Biochemist: The target is a probable chorismate pyruvate-lyase from unclassified Achromobacter. Its site poses a mixed problem: small and branched greasy side chains on helices, two tryptophans, and, among them, serines, a glutamine, an asparagine and charged groups. A binder has to cover the greasy part without leaving the polar groups unsatisfied. We begin from a 92-residue minibinder.

Target sequence: MQWNPYGPEAIQAVLSPGQWQGLGLPGSLTDRLRRLGEFRLCVREERTDAASDDEARAMGLAPGAPCWLREVEMSVDGLKCVAARSLTPLAASWDAWRGMRGLSERPLGSMLYDDPDVWRSPFEVTRLTAGSALFLMADAVARDAGATSPGLWARRSLFWRRDQPLLVAECFLPGFWVLSARASRSDGAGDGPGY

Starting binder sequence: SDNEVIVTFTRKQIEILGELLNEDEDFTDILMVLALAIVQAGGNKDEDAENEATFTIEEAEALAKKVDEFKDEDPDLKKIFKIIKKALKEKQ

Predicted starting complex, target first:
């Protein structure tokens, strides 16, 4: 599994505006989902666990480094849209990223995009491979919703506060593509919904 | 891998496929593979630039079937169809 730089020109050359807005626009995915309908976040797990080799490498950690892990699913109008997996070093979860422990069912984005002390790497994109940690979680979410998820597309970014990393990876589920396509058909990307 | 096939398209051919498929929700995964092929080739805008798209065999077969529906009306799609079928044949 290889993570690739996000390429907005390449995506726009092939995908319609409705299809690429979820992948293409940096920023809070939660804010975008709320514009598509009735948003809900459910915490699937929070625990201490070892980072996978890929996740540890992304954060500059030793293999198997203990991390605080948060896994959530997001839905809009009852459709599962996103499975997200976030990790920070365990010590960081008690320090720069302590707020992550207190989120309950609030989205992580509220800590990331409005805090001037947080900076981030550009998004990367991939097609998840079977057996990766995010794939296994995203596949379970999709199956619970009665969907098969052939080919799971994900983005990730690395966030830094006081030189402490937080890795956020987001997998786009079938519900995301359904709702994005509906939004494109309802008057193009620039127009609000006609009610 | 044994379930994957690599198909090489020009940048122009990918854009033709994007226009054919971008309103078909069943082909979103195929469109993402094509977009990723452009990214992995460095985003070269030359219409003749080569891009390697890695599909599952099922995806390549579905793409070929869809292109087949329109190939007799469009010489560019006829050429694209031949490229996909050649790649599938070389796989097995």
């Amino acid at each position: 599994m290889q993570w690739n730089p996000y390429g907005p020109e390449a995506i726009q050359a092939v995908l319609s505006p409705g299809q690429w807005q979820g992948l293409g626009l940096p920023g809070s995915l939660t804010d975008r989902l709320r514009r598509l309908g009735e948003f809900r976040l459910c915490v699937r797990e929070e625990r201490t666990d070892a980072a996978s080799d890929d996740e540890a490498r992304a954060m500059g950690l030793a293999p198997g480094a203990p991390c605080w892990l948060r896994e959530v699913e997001m839905s809009v109008d009852g459709l599962k849209c996103v499975a997200a997996r976030s990790l920070t070093p365990l010590a960081a979860s008690w320090d720069a990223w302590r707020g992550m422990r207190g989120l309950s069912e609030r989205p992580l984005g509220s800590m990331l995009y409005d805090d001037p002390d947080v900076w981030r790497s550009p998004f990367e994109v991939t097609r998840l491979t079977a057996g990766s940690a995010l794939f296994l979680m995203a596949d379970a979410v999709a199956r619970d919703a009665g969907a098969t998820s052939p080919g799971l597309w994900a983005r990730r970014s690395l966030f830094w506060r006081r030189d402490q990393p937080l890795l956020v990876a987001e997998c786009f589920l079938p519900g995301f593509w359904v709702l994005s396509a509906r939004a494109s058909r309802s008057d193009g990307a620039g127009d609000g919904p006609g009610y | 891998s044994d379930n994957e096939v690599i198909v090489t398209f020009t940048r122009k051919q990918i854009e033709i496929l994007g226009e054919l498929l971008n309103e078909d929700e069943d082909f979103t995964d195929i469109l993402m593979v094509l977009a990723l092929a452009i990214v992995q080739a460095g985003g070269n805008k030359d219409e003749d630039a080569e891009n390697e798209a890695t599909f599952t065999i099922e995806e390549a077969e579905a793409l070929a079937k869809k292109v087949d529906e329109f190939k007799d009306e469009d010489p560019d799609l006829k050429k694209i169809f031949k490229i996909i079928k050649k790649a599938l044949k070389e796989k097995q």

What does this first template do at the surface?

Structural biologist: One caution first: every structure and every binding outcome we discuss comes from a prediction model, not from an experiment. In the modelled complex, the binder's helix 2 does most of the work. Leu31 and Met32 cover the target's Leu15, Met32, Val33 and Leu36 meet Trp153, Thr28 lies on Trp177, and Ala35 and Ile38 reach Ile11 and Ala10. Around that core, Asp29 hydrogen-bonds to Trp153, Arg11 pairs with Glu9, and Glu59 on helix 3 pairs with Arg127.

Biochemist: The first step makes three substitutions: G18N on helix 1, and D29G and V39Y on helix 2. Do they confer improved recognition of the target?

Structural biologist: No, recognition is predicted to worsen, and by a large margin. In the template, Asp29 holds its hydrogen bond to Trp153, while Gly18 and Val39 make only loose contacts, Val39 near Asn4, Pro5, Gly7 and Ala10. The model finds no trustworthy placement for the variant, so its new contacts can't be read. Glycine has no side chain to replace Asp29's hydrogen bond, and tyrosine is much bulkier than valine; either could contribute, but the three changes aren't separated.

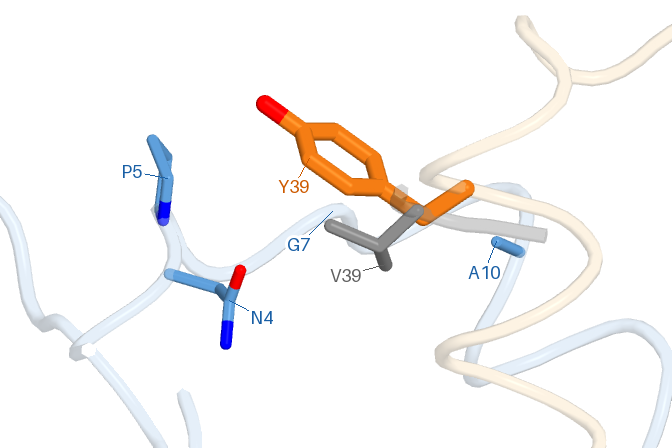
Close-up of V39Y, with the old side chain gray, the new one orange, and target residues Asn4, Pro5, Gly7 and Ala10 blue. These views use one predicted model apiece and draw its polar contacts as dashes; the text follows the consensus of the predictions, so the two can differ.

Biochemist: The template stays as it was. Next come R11K on helix 1 with T28M and Q40H on helix 2. What is the net effect on binding?

Structural biologist: A net loss in binding is predicted. Lys11 no longer holds the salt bridge that Arg11 makes with Glu9. Met28 keeps Trp177 and adds Leu15 and Gln19, and His40 hydrogen-bonds to Asn4, which Gln40 only grazes. Met32, however, lets go of Leu15. The lost charge pairing may outweigh the added contacts, though the trio can't be untangled.

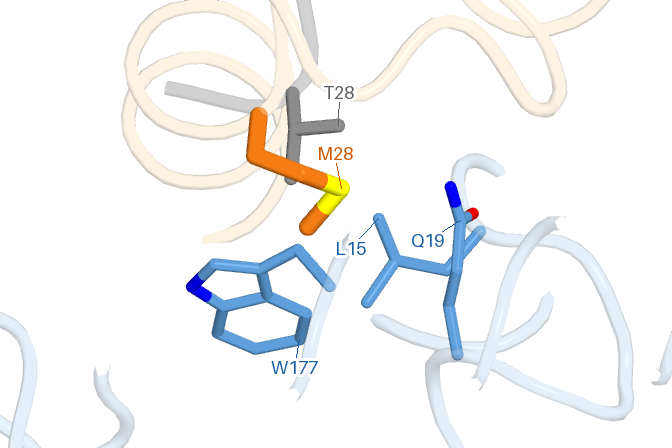
Close-up of T28M, with target residues Leu15, Gln19 and Trp177.

Biochemist: Back to the same template, with L31M alone, in the middle of helix 2. Does it weaken binding?

Structural biologist: Yes, the model expects it to. Leu31 rests against Val14 and Leu15; Met31 keeps Leu15 but loses Val14. Both side chains are greasy, so the likely cost is the lost coverage rather than any change in polarity.

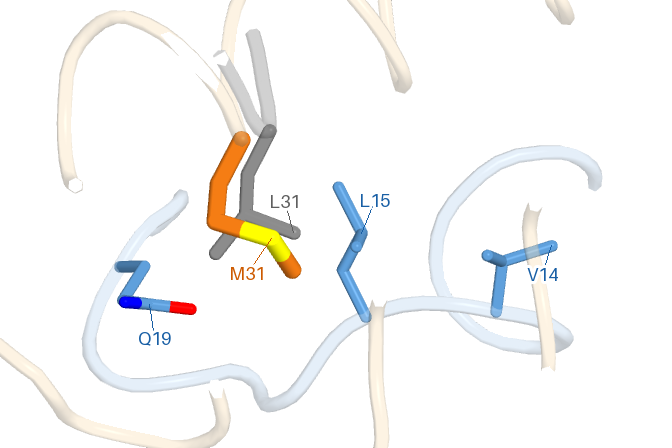
Close-up of L31M, with target residues Val14, Leu15 and Gln19.

Biochemist: Leu31 stays, then. Does E23D, in the loop before helix 2, confer improved recognition?

Structural biologist: No; recognition is predicted to be essentially unaffected. Neither Glu23 nor Asp23 has a lasting contact with the target here. The charge is also the same, so a neutral result is unsurprising.

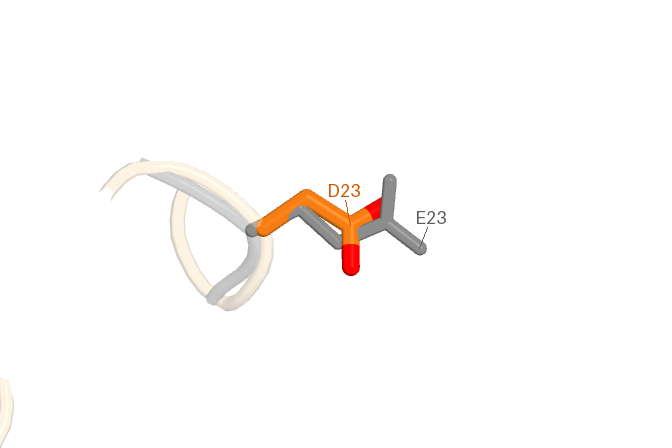
Close-up of E23D, where no target residue is close enough to be drawn.

Biochemist: With Glu23 retained, the next substitution is K45N, in the loop after helix 2. What is the net effect?

Structural biologist: A net loss in binding, according to the prediction. Lys45 lies against Glu9 of the target, and Asn45 has no stable contact there. Asp29 gains a hydrogen bond to the backbone of Gly151, but that evidently doesn't compensate. A positive charge suits a spot beside a glutamate, and asparagine has none to offer.

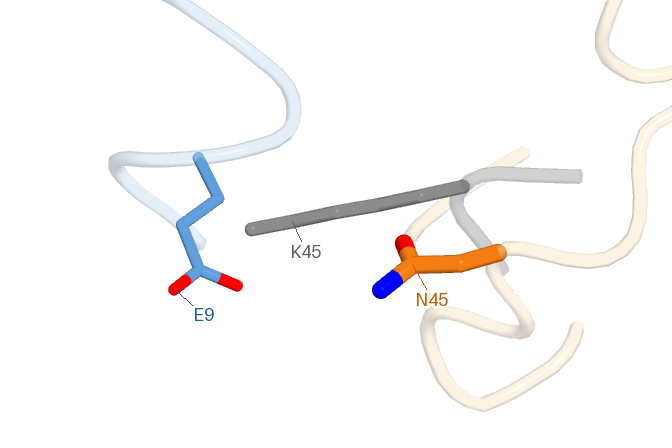
Close-up of K45N, with target residue Glu9.

Biochemist: Lys45 remains. Position 31 comes up again, now as L31K, which puts a charge where a greasy residue sits. Does that weaken binding?

Structural biologist: No, it is predicted to strengthen it. Lys31 still covers Val14 and Leu15, as Leu31 does, and adds hydrogen bonds to Gln19 and to the backbone of Val14. Leu34 also picks up Val14, and Val39 reaches Tyr6. Lysine seems to suit this edge because its long carbon chain can stay on greasy neighbors while its polar end meets polar ones.

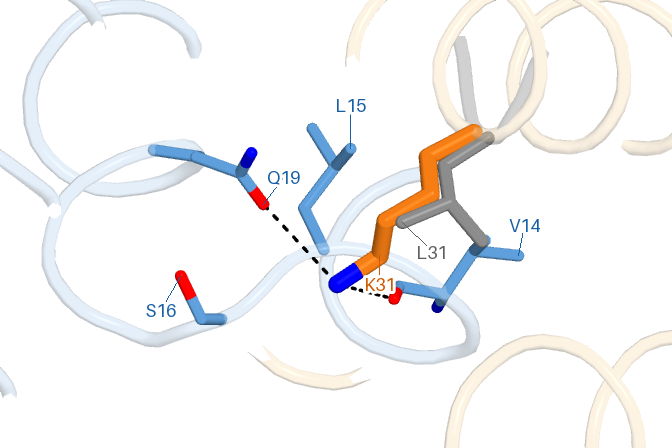
Close-up of L31K, with target residues Val14, Leu15, Ser16 and Gln19.

Biochemist: So L31K joins the template. The next step combines L36G and Q40N on helix 2 with A49V in a loop. Is recognition improved?

Structural biologist: No, it is predicted to be much worse. Leu36 covers Asn4 and Trp153 in the template, Gln40 is only loosely near Asn4, and Ala49 has no steady contact. The variant has no reliable modelled pose to compare. Removing leucine's whole side chain beside a tryptophan is a plausible cause, but the other two changes came with it.

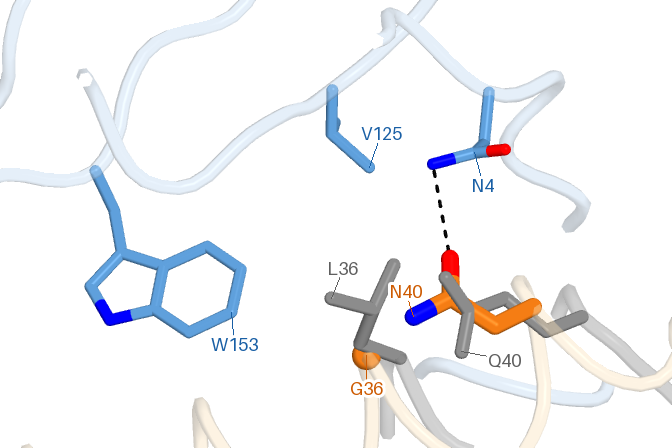
Close-up of L36G and Q40N, with target residues Asn4, Val125 and Trp153.

Biochemist: The template keeps Lys31 and is otherwise unchanged. What is the net effect of G18L on helix 1, E23L in the loop and L36K on helix 2, made together?

Structural biologist: A large net loss in binding is predicted. In this template Glu23 touches Ser16 and Ser184, Leu36 covers Asn4 and Trp153, and Gly18 sits loosely near Val14. Again the model can't place the variant with confidence. The set puts a greasy residue beside serines and a charge into a greasy contact, both poor matches in principle, but no single change can be blamed.

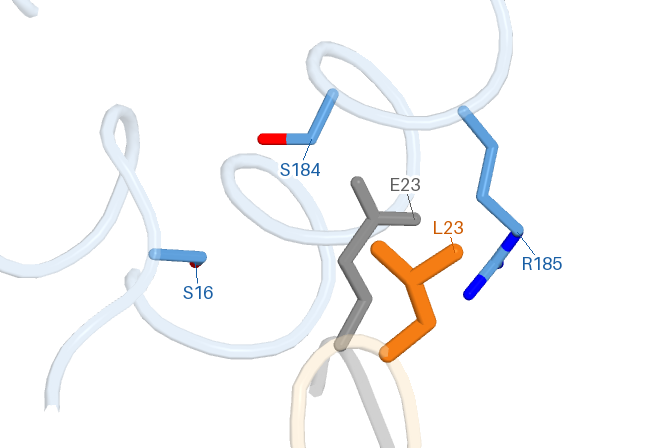
Close-up of E23L, with the variant laid onto the earlier design's pose and target residues Ser16, Ser184 and Arg185.

Biochemist: None of those is kept. Now N22G in the loop, paired with T28I at the start of helix 2. Does the pair weaken binding?

Structural biologist: No, the prediction is that it strengthens it. Ile28 keeps Trp177 and adds Gln19, while Gly22 remains as loosely placed near Gln19 as Asn22 is. Glu25 now meets Trp177, and Ala35 meets Val14. Isoleucine's larger greasy surface suits a tryptophan better than threonine's, a fair inference, although N22G may contribute too.

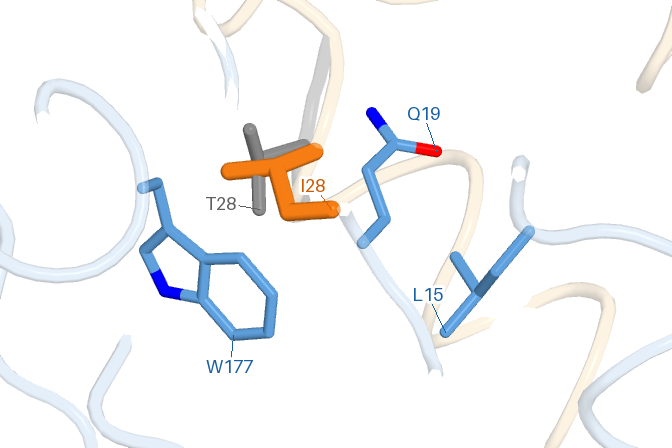
Close-up of T28I, with target residues Leu15, Gln19 and Trp177.

Biochemist: Both enter the template, which now carries N22G, T28I and L31K. Glu23 has target contacts in this context, so does E23D now confer improved recognition?

Structural biologist: No; recognition is again predicted to be about the same. Glu23 hydrogen-bonds to Ser16 and Ser184, whereas Asp23 stays only loosely near them, Gln19 and Ala181. The contacts suggest a loss that the outcome doesn't show, so these hydrogen bonds may count for little.

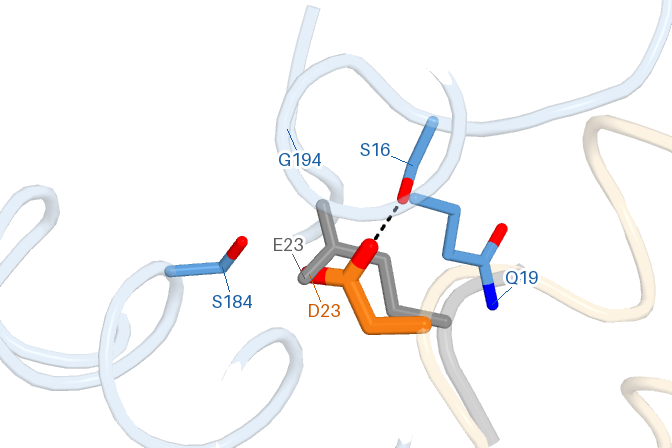
Close-up of E23D in the newer template, with target residues Ser16, Gln19, Ser184 and Gly194.

Biochemist: Glu23 stays. What is the net effect of placing two arginines side by side on helix 2, K31R and M32R?

Structural biologist: A net loss in binding, predicted to be large. Arg31 keeps the hydrogen bond to Gln19 but loses Val14 and Leu15. Arg32 holds Leu15 and Trp153, gives up Leu23, and gains Trp20, Trp177 and a hydrogen bond to the backbone of Gln19. Meanwhile Glu25 and Ile28 both lose Trp177. Bringing a charge into the greasy center probably costs more than the new contacts return, but the two arginines aren't tested apart.

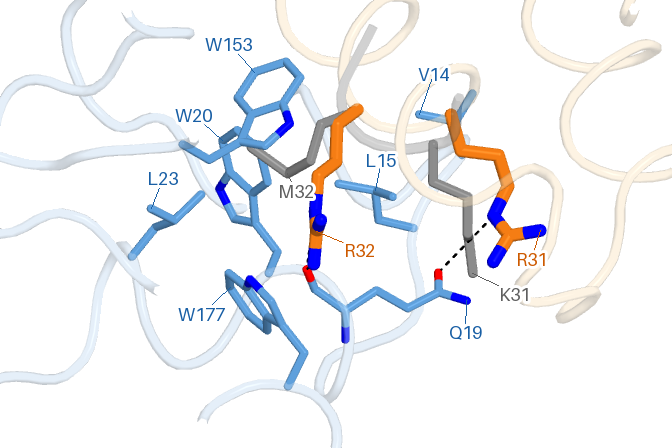
Close-up of K31R and M32R, with target residues Val14, Leu15, Gln19, Trp20, Leu23, Trp153 and Trp177.

Biochemist: Lys31 and Met32 are retained. The next step is E23D with A62L on helix 3. Does this weaken binding?

Structural biologist: No, binding looks unaffected in the prediction. Asp23 behaves as it does alone, trading hydrogen bonds to Ser16 and Ser184 for loose proximity. Position 62 has no lasting target contact as alanine or leucine, so a neutral result fits.

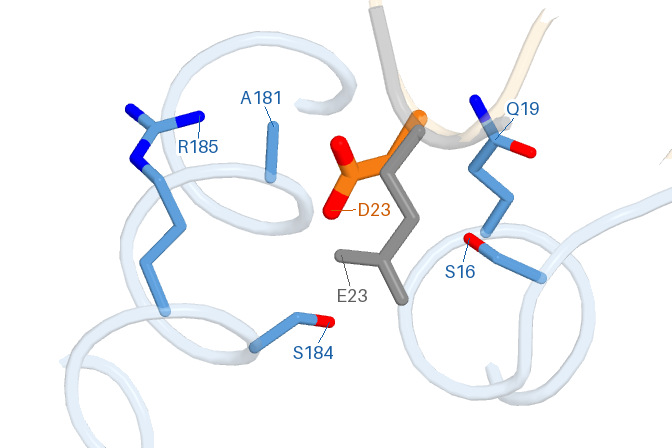
Close-up of E23D from the pair with A62L, with target residues Ser16, Gln19, Ala181, Ser184 and Arg185.

Biochemist: Neither change is carried forward. Then three on helix 2: I28T, K31L and L36F. Do they improve recognition?

Structural biologist: No, recognition is predicted to worsen greatly. Thr28 still touches Trp177 and hydrogen-bonds to Gln19. Leu31 keeps Val14 and Leu15 but loses both of lysine's hydrogen bonds. Phe36 keeps Asn4 and Trp153 and adds Val125. Around them, Leu34 drops Val14, Val39 drops Tyr6, and Glu25 moves from Trp177 to Ala181. Two of the changes restore the starting residues at 28 and 31, undoing polar and greasy contacts gained since; how much Phe36 adds to the damage is unknown.

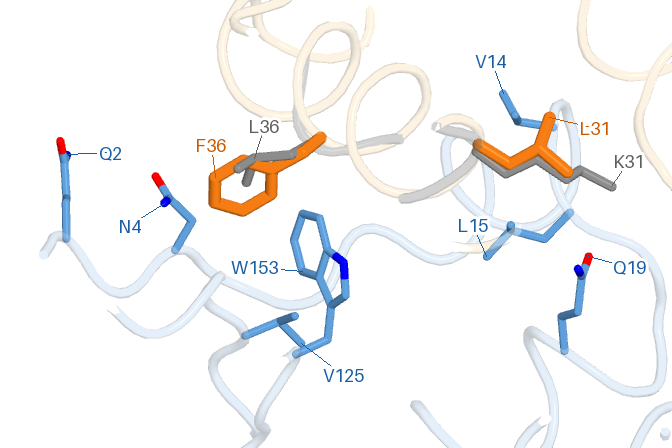
Close-up of K31L and L36F, with target residues Gln2, Asn4, Val14, Leu15, Gln19, Val125 and Trp153.

Biochemist: The template holds. What is the net effect of V39I and A41G near the end of helix 2, with F55L in strand 2?

Structural biologist: A net gain in binding is predicted. Ile39 leaves Tyr6 and settles on Gly7 and Ala10. Positions 41 and 55 have no steady target contact before or after. Elsewhere, Arg11 regains its salt bridge with Glu9 and Ile28 adds Leu15, while Leu34 loses Val14. Isoleucine is slightly larger than valine and just as greasy, which suits small neighbors, but the gain belongs to the trio.

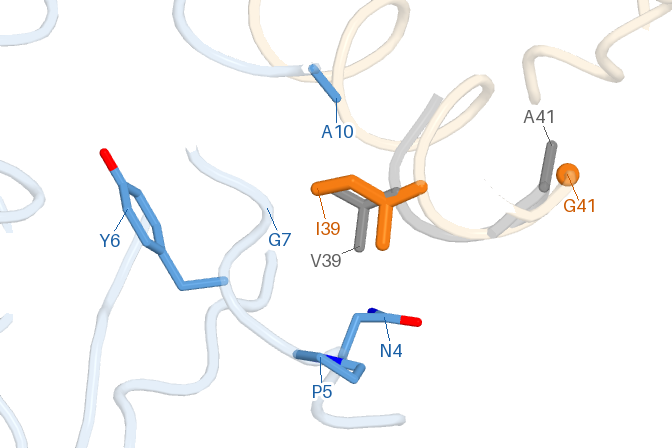
Close-up of V39I and A41G, with target residues Asn4, Pro5, Tyr6, Gly7 and Ala10.

Biochemist: All three join the template. Does I28M, on its own, weaken binding?

Structural biologist: Yes, it is predicted to. Yet Met28 touches the same residues as Ile28: Leu15, Gln19 and Trp177. The contacts don't explain the loss.

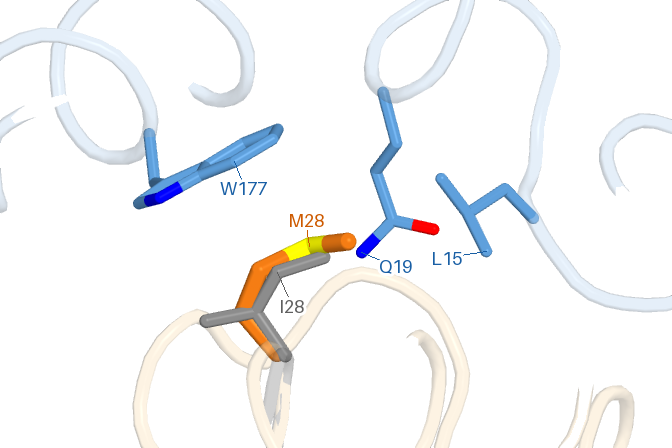
Close-up of I28M, with target residues Leu15, Gln19 and Trp177.

Biochemist: Ile28 stays. Do E23D and K31Q together confer improved recognition?

Structural biologist: No, the model predicts much worse recognition. Asp23 swaps the serines for a salt bridge with Arg185, which Glu25 also joins, and Leu34 regains Val14. Gln31 reproduces every contact listed for Lys31. So the contacts don't account for the drop. Since E23D is neutral alone in earlier templates, suspicion falls on the loss of lysine's charge, but this pair doesn't prove it.

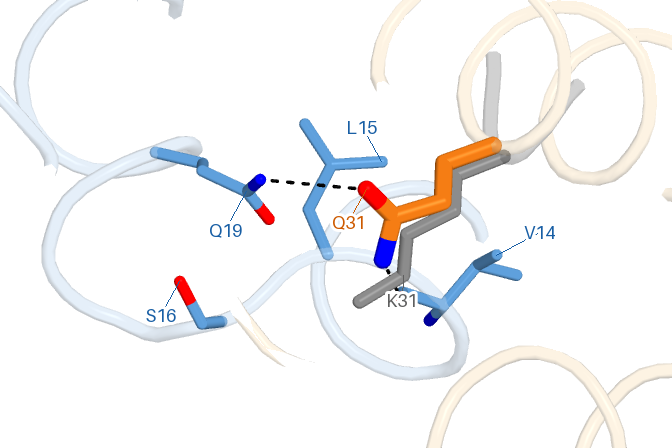
Close-up of K31Q, with target residues Val14, Leu15, Ser16 and Gln19.

Biochemist: Both are left out. What is the net effect of E23K, which reverses the charge in that loop?

Structural biologist: A net loss in binding is predicted. Lys23 keeps contact with Ser184 but loses Ser16 and both hydrogen bonds, while Glu25 gains Ala181. With Arg185 close by, a positive charge is probably unwelcome here.

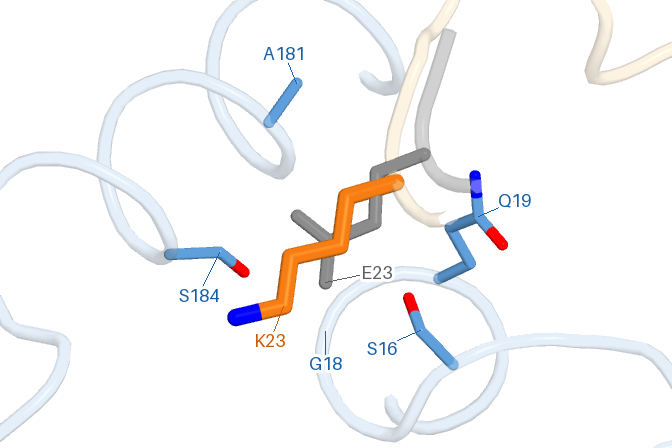
Close-up of E23K, with target residues Ser16, Gly18, Gln19, Ala181 and Ser184.

Biochemist: So the template from the V39I, A41G and F55L step is the overall best. What does it contain?

Structural biologist: It carries N22G, T28I, L31K, V39I, A41G and F55L, and is predicted to bind far better than the starting design, with a confidently modelled interface.

Final binder sequence: SDNEVIVTFTRKQIEILGELLGEDEDFIDIKMVLALAIIQGGGNKDEDAENEATLTIEEAEALAKKVDEFKDEDPDLKKIFKIIKKALKEKQ

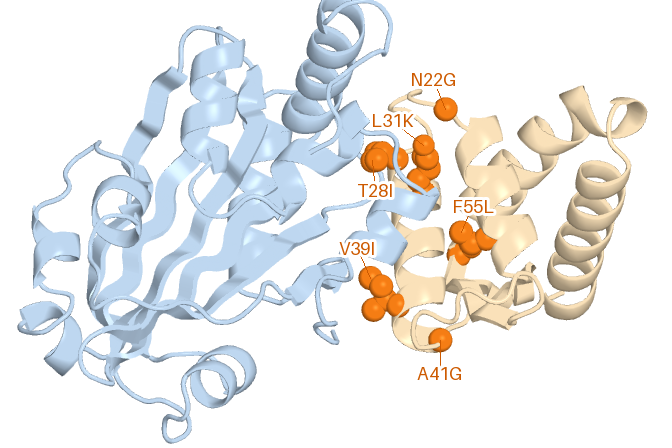
The whole final complex, with the target pale blue, the binder pale orange, and side chains that differ from the start shown as orange spheres.

Biochemist: What, then, does this target want from a binder?

Structural biologist: The predictions favor a greasy helix 2 with polar groups at chosen points. Met32, Val33 and Leu36 serve Trp153, and Ala35, Ile38 and Ile39 cover Ala10, Ile11, Val14 and Gly7. Every set that alters Leu36 or Met32 fares much worse, though always in company. Position 28 favors isoleucine, against Trp177, Leu15 and Gln19; methionine alone is worse there, despite equal contacts.

Position 31 favors lysine, which serves Val14, Leu15 and Gln19 together. Leucine is the weaker choice in the direct swap, and methionine is weaker still. Arginine and glutamine appear only in combinations that fail badly.

Biochemist: And the charged positions?

Structural biologist: Near Glu9, a positive charge is favored: Lys45 clearly, Arg11 more tentatively. Asp29, bonded to Trp153 and Gly151, and Glu59, paired with Arg127, look worth keeping, but neither is tested alone. Position 23 accepts glutamate or aspartate and disfavors lysine. The main things to avoid are charges pushed into the greasy center, lost bulk beside Trp153, and trust in contact lists alone, since two losing steps keep the listed contacts at the helix 2 position they change.